The target was a bacterial ribosomal-protein-alanine N-acetyltransferase, an enzyme that acetylates the amino terminus of a ribosomal protein. The site spanned a helix rich in charged residues, an adjoining stretch of strand bearing aromatic side chains, and the loops around them. Every structure and binding effect described here was computed rather than measured.

The target sequence: MISLIKLSEEAFTLYRDQILAIEKASFPSPWGARAFLEEARNPVSYLWALRKGEHILGYICFWMFAGEVHLLNIAIHPQHRRQGLGTALLKKMKSFALSQAIEKIYLEVRPSNVAARRFYTKAGFQERGRRKRYYTDTGEDAIVMSLELFDRSESRAERCGAAGMTFSTSEAQKDFEVSKKRIDLPF

The starting design, a 68-residue minibinder that met the site with its first and third helices: MEDYYIDAYIIPDLLAKFRELVHYDRSKEDMKKFLKELKKKKKNNKFSKEGDEIIKFLIDRVEELLKE

Backbone model:
Amino acid sequence: MISLIKLSEEAFTLYRDQILAIEKASFPSPWGARAFLEEARNPVSYLWALRKGEHILGYICFWMFAGEVHLLNIAIHPQHRRQGLGTALLKKMKSFALSQAIEKIYLEVRPSNVAARRFYTKAGFQERGRRKRYYTDTGEDAIVMSLELFDRSESRAERCGAAGMTFSTSEAQKDFEVSKKRIDLPF
Amino acid sequence: MEDYYIDAYIIPDLLAKFRELVHYDRSKEDMKKFLKELKKKKKNNKFSKEGDEIIKFLIDRVEELLKE
């Protein structure tokens, strides 16, 4: 049985070697243990893992504040990829964000990471812009993507064809300010 | 209204800087410089309640890290 668990400091420490191995296998600039521990401590950060027995299958990390979510990290154990686990983690994040009346989810992704871009597009994310030479390891731009969460009930109320969600007019300014820093979203 | 804008403009930047400091094991000098920036931003800006709590967390964490 696969369960979703919170990675507190204690839980991260228990599964540390597995998590760091997945991270190292997944990204050119992997997070270290301190990064995970600080996210476990950070009150606006959510660090969740998929566990089966004693095995970590994957994890997700995102920030939630000021009506927004910022996806920072998502990784699946190499031997468990392409089994819908990444989609499941993303769905859990989206459901939680919606339950908290979050309006937008943002992320950055490397242009060269075609698989991640396709994954996010299938999940409903749209490309919003680029940050020139954002990733210092390769000199790549970052593609900024966002997902709008307009319907708090997840109802099919959008069938009404009513005017768009409120205040979309203010988001243009925020969309291009979301990620001025080098936040790796590795795949 | 402006509180929303200030939070969204400033807080992600401060969080990203904190993450970089932690990721790359930056010097105590770099942490002290960041602590000064955090305190200045907190003093000079009117954040939401949530934004103030985030900045307090960052200040407290940087102060703890400086003691290590």

Step 1 was Pro12Ile, in the binder's first helix, where the proline lay against the target's Phe65. The predicted affinity came out ahead of the starting design's, making this variant the running best. Ile12 kept Phe65 and also reached the target's His70. A larger hydrophobic side chain probably covered these rings better, and removing a proline may have steadied the helix.

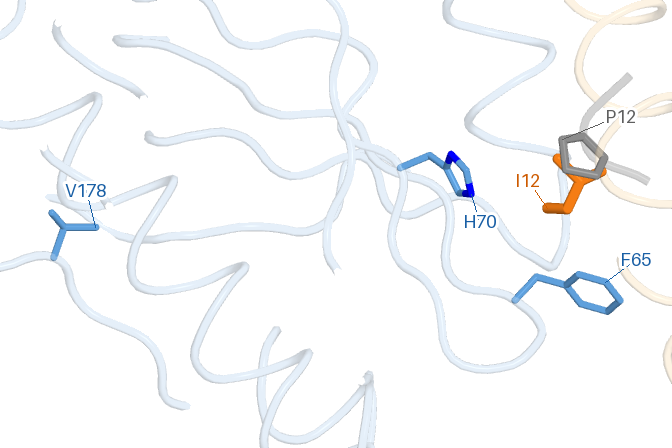
Pro12Ile beside the target's Phe65 and His70, with the old side chain in gray, the new one in orange and target residues in blue. Throughout, dashed lines are the polar contacts of just the one model drawn; some don't hold up in repeat predictions, and the text doesn't count them.

Step 2 combined Ile12Tyr, Arg19Tyr and Leu65Asp. Ile12 had touched the target's Phe65 and His70, Arg19 had hydrogen-bonded to its Tyr134, and Leu65 had grazed its Arg34 and Glu38. The modelled interaction roughly matched that of the running best, which stayed in place. In a shifted pose, Tyr12 kept the same partners, while Tyr19 hydrogen-bonded to Trp31 and lay against Trp63 and target residues 179 to 181. Asp65 formed a salt bridge with Arg34 as the binder's Glu68 lost its own, so gains and losses may have cancelled.

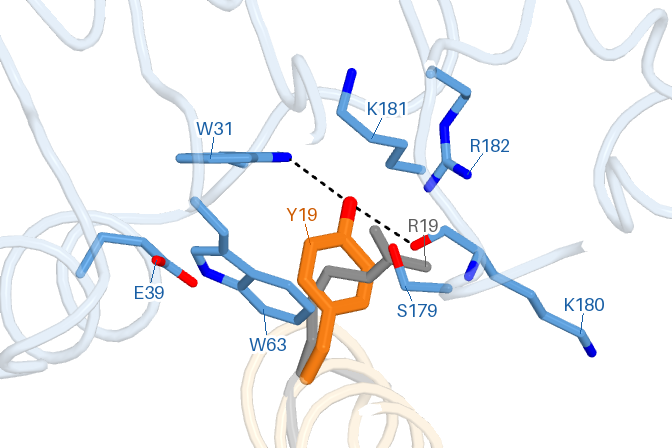
Arg19Tyr with the target's Trp31, Trp63, Ser179, Lys180 and Lys181.

Step 3 was Arg61Lys, in the third helix. The arginine had formed a salt bridge with the target's Glu38 and rested against Arg41, despite their like charges. The prediction was much poorer binding, and the mutation was dropped. Lys61 kept the salt bridge, but the packing against Arg41 went, the pose moved and the binder's Phe18 left Glu38. Charge alone was evidently not enough; arginine's flat guanidinium group can stack on another arginine, which lysine cannot imitate.

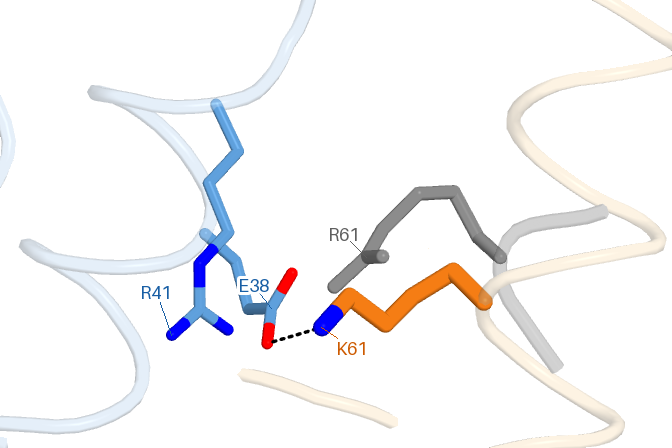
Arg61Lys with the target's Glu38 and Arg41.

Step 4 brought together Leu15Trp, Glu50Asp and Glu68Gln, at binder residues that had contacted the target's Trp63, Phe65 and Arg34, respectively. Set against the running best, the computed affinity fell far behind. Trp15 spread over Glu38, Glu39, Asn42 and Trp63, and Asp50 stayed on Phe65, but Gln68 found no lasting partner. The binder shifted, pulling its Val22 off Glu38 and its His23 off Trp31. The bulky indole may have displaced the helix, although the lost salt bridge could also have mattered.

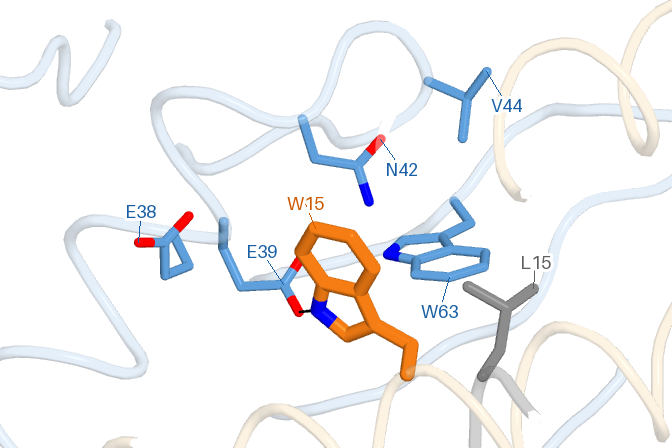
Leu15Trp among the target's Glu38, Glu39, Asn42, Val44 and Trp63.

Step 5 was Phe57His, where the binder's third helix rested on the target's Arg41, Asn42 and Pro43. Carrying histidine, the binder formed a stronger predicted interaction and became the running best. His57 touched the same residues, so the contacts did not explain the gain. A smaller, more polar ring plausibly suited this largely polar patch.

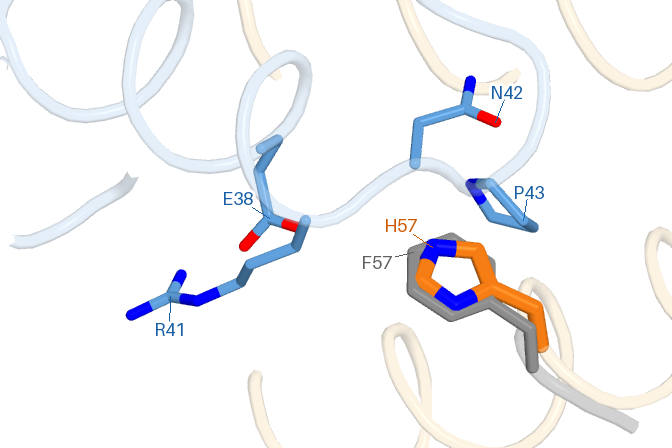
Phe57His with the target's Arg41, Asn42 and Pro43.

Step 6 made three mutations in the first helix, Ala8Glu, Leu15Ala and Ala16Gly. Ala8 had brushed the target's Phe65 and Ala66, Leu15 had sat on Trp63, and Ala16 had just reached that same tryptophan. The result was far poorer predicted binding, with no reliable pose from which to read contacts. Trimming the leucine, loosening the helix with glycine and placing an acid near the target's Glu68 were all possible causes.

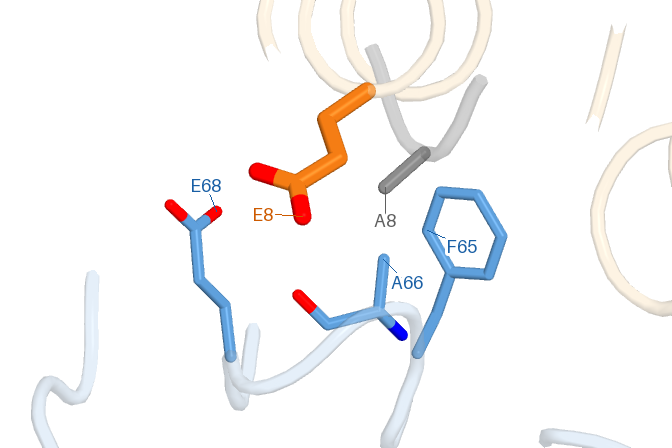
Ala8Glu near the target's Phe65, Ala66 and Glu68.

Step 7 reversed a charge in the third helix with Glu50Lys. The glutamate had lain against the target's Val44 and Phe65. Predicted affinity came out about even, and the running best kept Glu50. Lys50 still touched Phe65 in an altered pose, suggesting that the side chain's aliphatic stem mattered more than its charge.

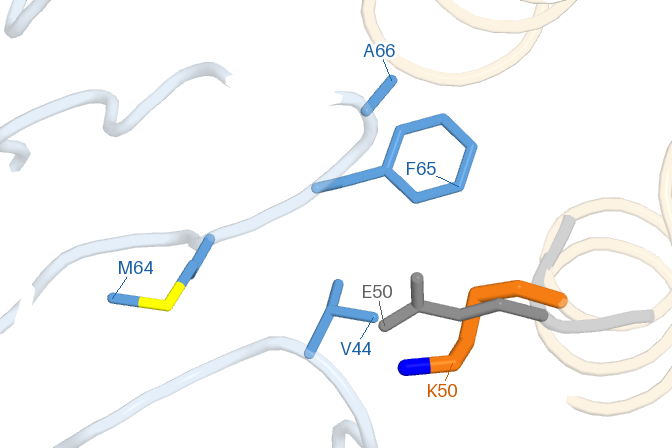
Glu50Lys with the target's Val44, Met64, Phe65 and Ala66.

Step 8 was Leu15Tyr alone, replacing the binder's leucine on the target's Trp63. The modelled interaction was far weaker than that of the running best, and the variant could not be placed with confidence. Taken with the earlier tryptophan and alanine variants, this suggested a space fitted to a medium-sized aliphatic side chain, though only tyrosine was tested by itself.

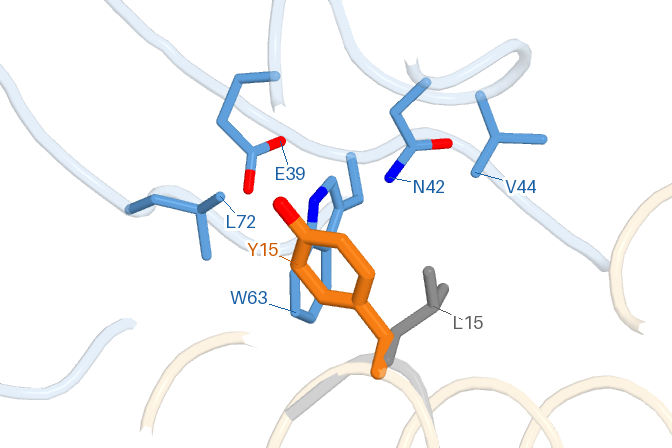
Leu15Tyr, laid onto the earlier design's pose, with the target's Glu39, Asn42, Val44, Trp63 and Leu72.

Step 9 combined Tyr4Arg, Ile54Val and Arg61Leu. Tyr4 had skimmed the target's Ala66, Ile54 had covered Val44 and Phe65, and Arg61 had engaged Glu38 and Arg41. Binding was predicted to be much poorer. Arg4 made no consistent contact, Val54 no longer reached Val44, and Leu61 could form no salt bridge; the pose also shifted, taking the binder's His57 off Asn42. Losing Arg61 was a likely contributor given the lysine result, but it was not isolated here.

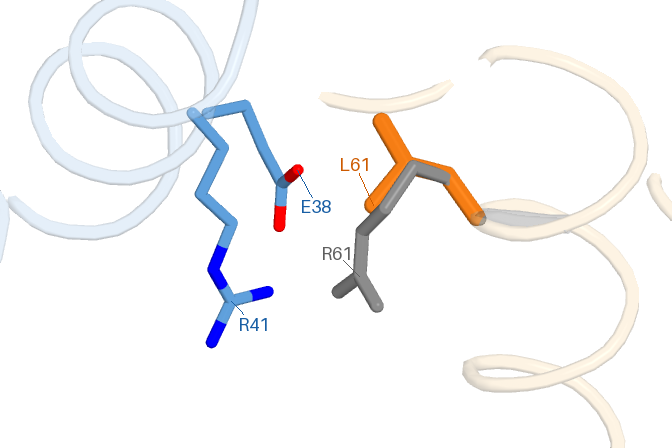
Arg61Leu with the target's Glu38 and Arg41, the old binder laid onto the new pose.

Step 10 was Ile12Phe, at the binder position touching the target's Phe65 and His70. The computed affinity came out level with the running best, so isoleucine stayed. Phe12 added contacts with the target's Trp63 and Glu68 to no evident benefit. As the tyrosine variant had hinted, this position seemed to accept a ring without needing one.

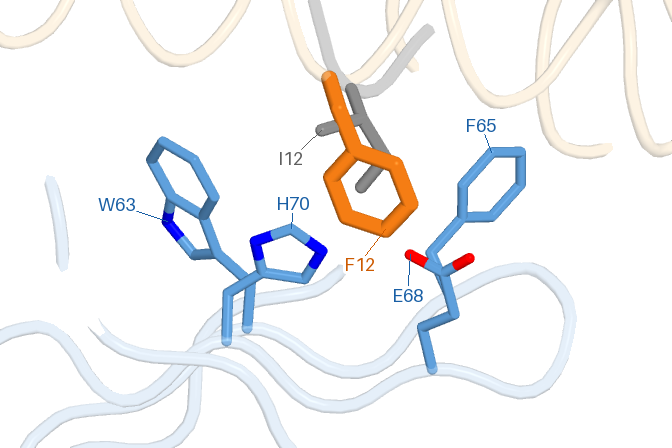
Ile12Phe with the target's Trp63, Phe65, Glu68 and His70.

Step 11 joined Arg19Tyr, His57Asn and Glu68Met. Arg19 had contacted the target's Trp63 and Tyr134, His57 had covered Arg41 through Pro43, and the binder's Glu68 had paired with Arg34. Carrying these mutations, the binder formed a far weaker predicted interaction. The pose shifted, and Tyr19 again hydrogen-bonded to Trp31, but Asn57 retained only Pro43 and Met68 hardly reached Arg34. Since Tyr19 had appeared in a neutral combination, suspicion fell more on the lost ring and the lost acid.

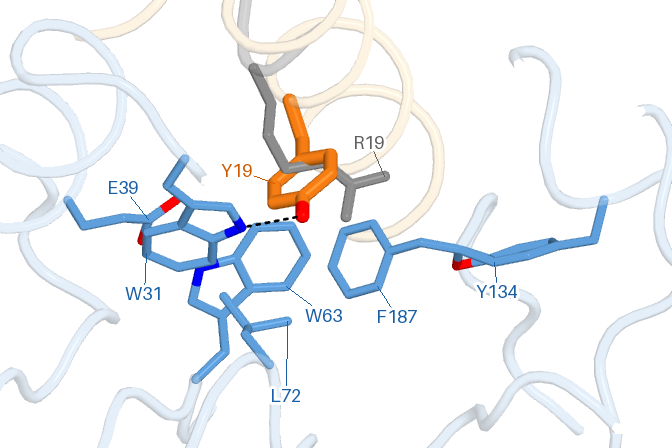
Arg19Tyr with the target's Trp31, Glu39, Trp63 and Tyr134.

Step 12 comprised Tyr4Arg, Ala16Arg and Arg19His, all in the first helix. Tyr4 and Ala16 had only grazed the target's Ala66 and Trp63, respectively, while Arg19 had lain on Trp63 and hydrogen-bonded to Tyr134. Predicted binding improved, and all three entered the running best. Arg4 settled on Ala66, Arg16 lay against Trp63 despite the target's nearby Arg131, and His19 hydrogen-bonded to both Trp31 and Glu39. The binder's Ile12 also traded Phe65 for Trp63. The compact imidazole may have suited those polar partners while Arg16 took over covering Trp63, but no single mutation could be credited.

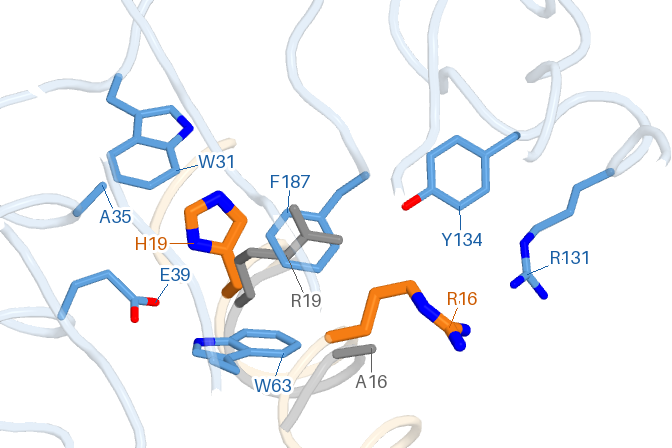
Arg19His and Ala16Arg with the target's Trp31, Glu39, Trp63, Arg131 and Tyr134.

Step 13 was Val22Lys, where the binder's valine nestled against Arg34, Ala35 and Glu38 on the target helix. The predicted affinity came out far behind the running best. Lys22 lost Ala35 and brought its positive charge close to Arg34, and the binder's His19 gave up its hydrogen bond to Glu39. Repulsion and a poorer fit probably both contributed.

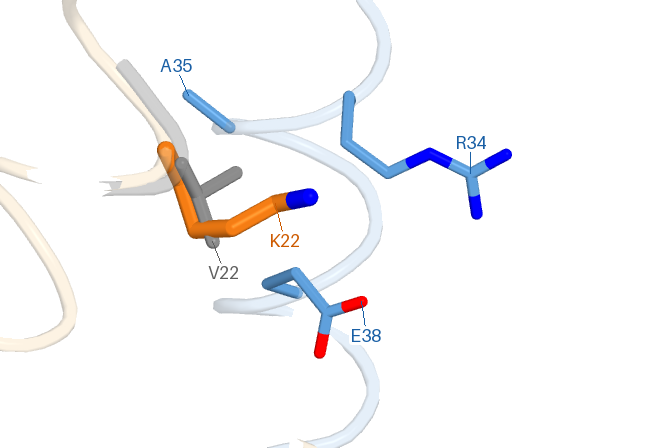
Val22Lys with the target's Arg34, Ala35 and Glu38, the old binder laid onto the new pose.

Step 14 combined Arg16Met, Arg26Asn and Arg61Pro. Arg16 had rested on the target's Trp63, Arg26 sat in a loop with no regular partner, and Arg61 had held Glu38 and Arg41. The modelled interaction was much weaker than that of the running best. Met16 touched Trp63 and Tyr134 and Asn26 stayed free, but hydrogen bonds from the binder's His19 to Glu39 and Tyr24 to Thr136 disappeared. Pro61 gave up the salt bridge and may have distorted its helix, making it the likeliest, though unproven, cause.

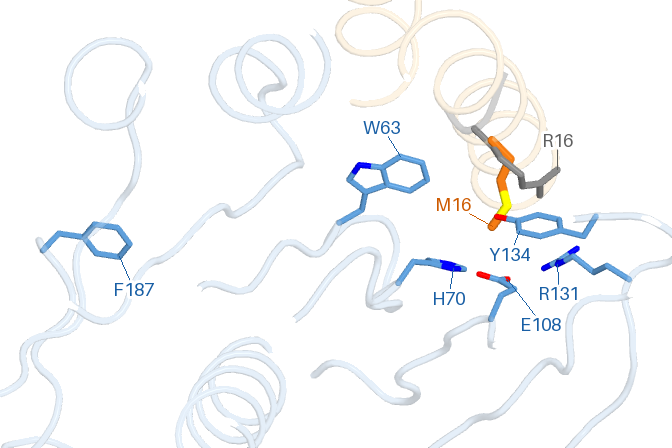
Arg16Met with the target's Trp63, Arg131 and Tyr134.

Step 15 was Glu53Ile, at a third-helix position that had made no sustained contact with the target. Predicted binding was essentially unaffected, and the mutation was not kept. Ile53 reached the target's Pro43, but the binder's Arg4 left Ala66 and its Tyr24 lost the hydrogen bond to Thr136, perhaps offsetting any gain.

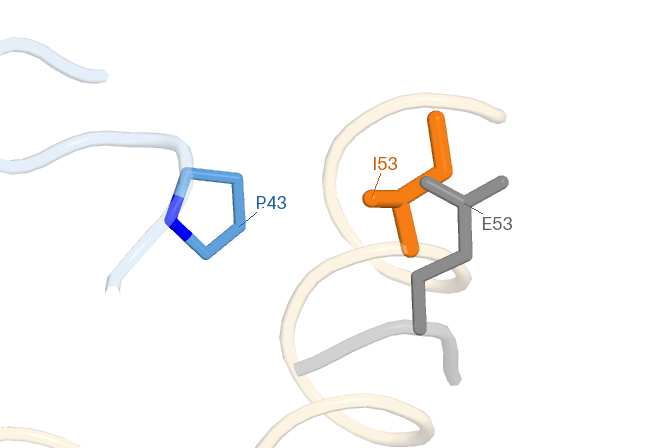
Glu53Ile beside the target's Pro43.

Step 16 was Ala8Arg, where the binder's alanine had lightly touched the target's Phe65 and Ala66. The computed affinity came out about even, leaving the running best unchanged. Arg8 lay against both residues, hydrogen-bonded to the Ala66 backbone and formed a salt bridge with the target's Glu68. The binder's Arg4 lost Ala66, however, so one arginine may simply have replaced the other at this loop.

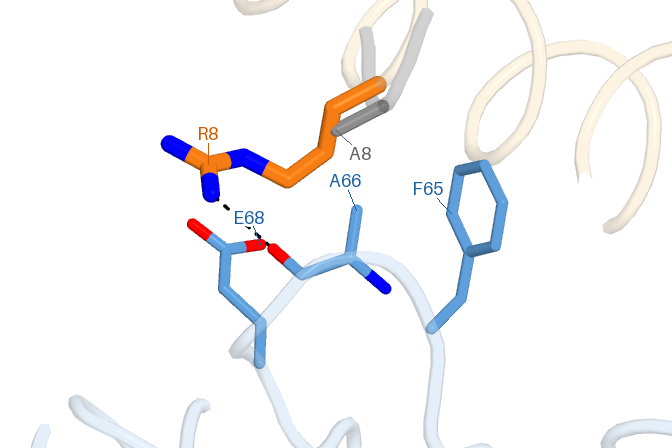
Ala8Arg with the target's Phe65, Ala66 and Glu68.

The best design overall was the one from step 12, carrying Tyr4Arg, Pro12Ile, Ala16Arg, Arg19His and Phe57His. It was predicted to bind far better than the starting design, with a confidently modelled interface.

Its sequence: MEDRYIDAYIIIDLLRKFHELVHYDRSKEDMKKFLKELKKKKKNNKFSKEGDEIIKHLIDRVEELLKE

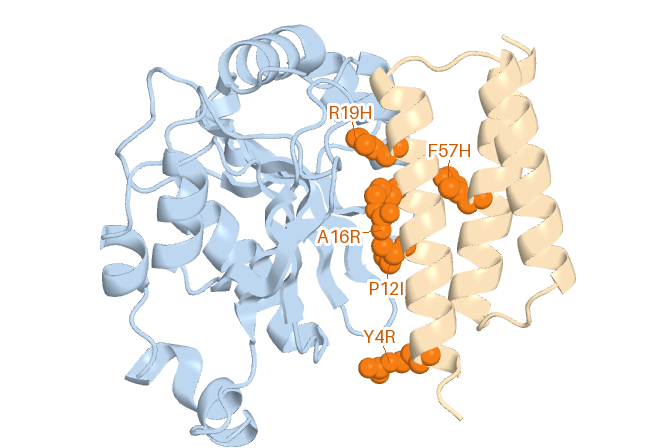
The final complex, with the target in pale blue, the binder in pale orange and side chains that differ from the start as orange spheres.

Across the target's Val44, Trp63, Phe65 and His70, the predictions favored hydrophobic cover from the binder's Ile11, Ile12, Leu15 and Ile54. Position 12 did better with isoleucine than proline and tolerated a ring, whereas every variant that replaced Leu15 fared much worse. Along the target's charged helix and the following loop, they favored a small nonpolar residue at binder position 22, histidine at 57 and specifically arginine at 61, facing Glu38 and Arg41. An acid near the target's Arg34 also looked worth keeping, although that evidence came only from combinations. His19, hydrogen-bonded to the target's Trp31 and Glu39, was favored as a set with Arg4 and Arg16.

The changes to avoid, by these predictions, were an aromatic residue at binder position 15, lysine at 22 and any of the tested replacements for Arg61. Extra contacts from positions 8 and 53, or a reversed charge at 50, brought no predicted gain.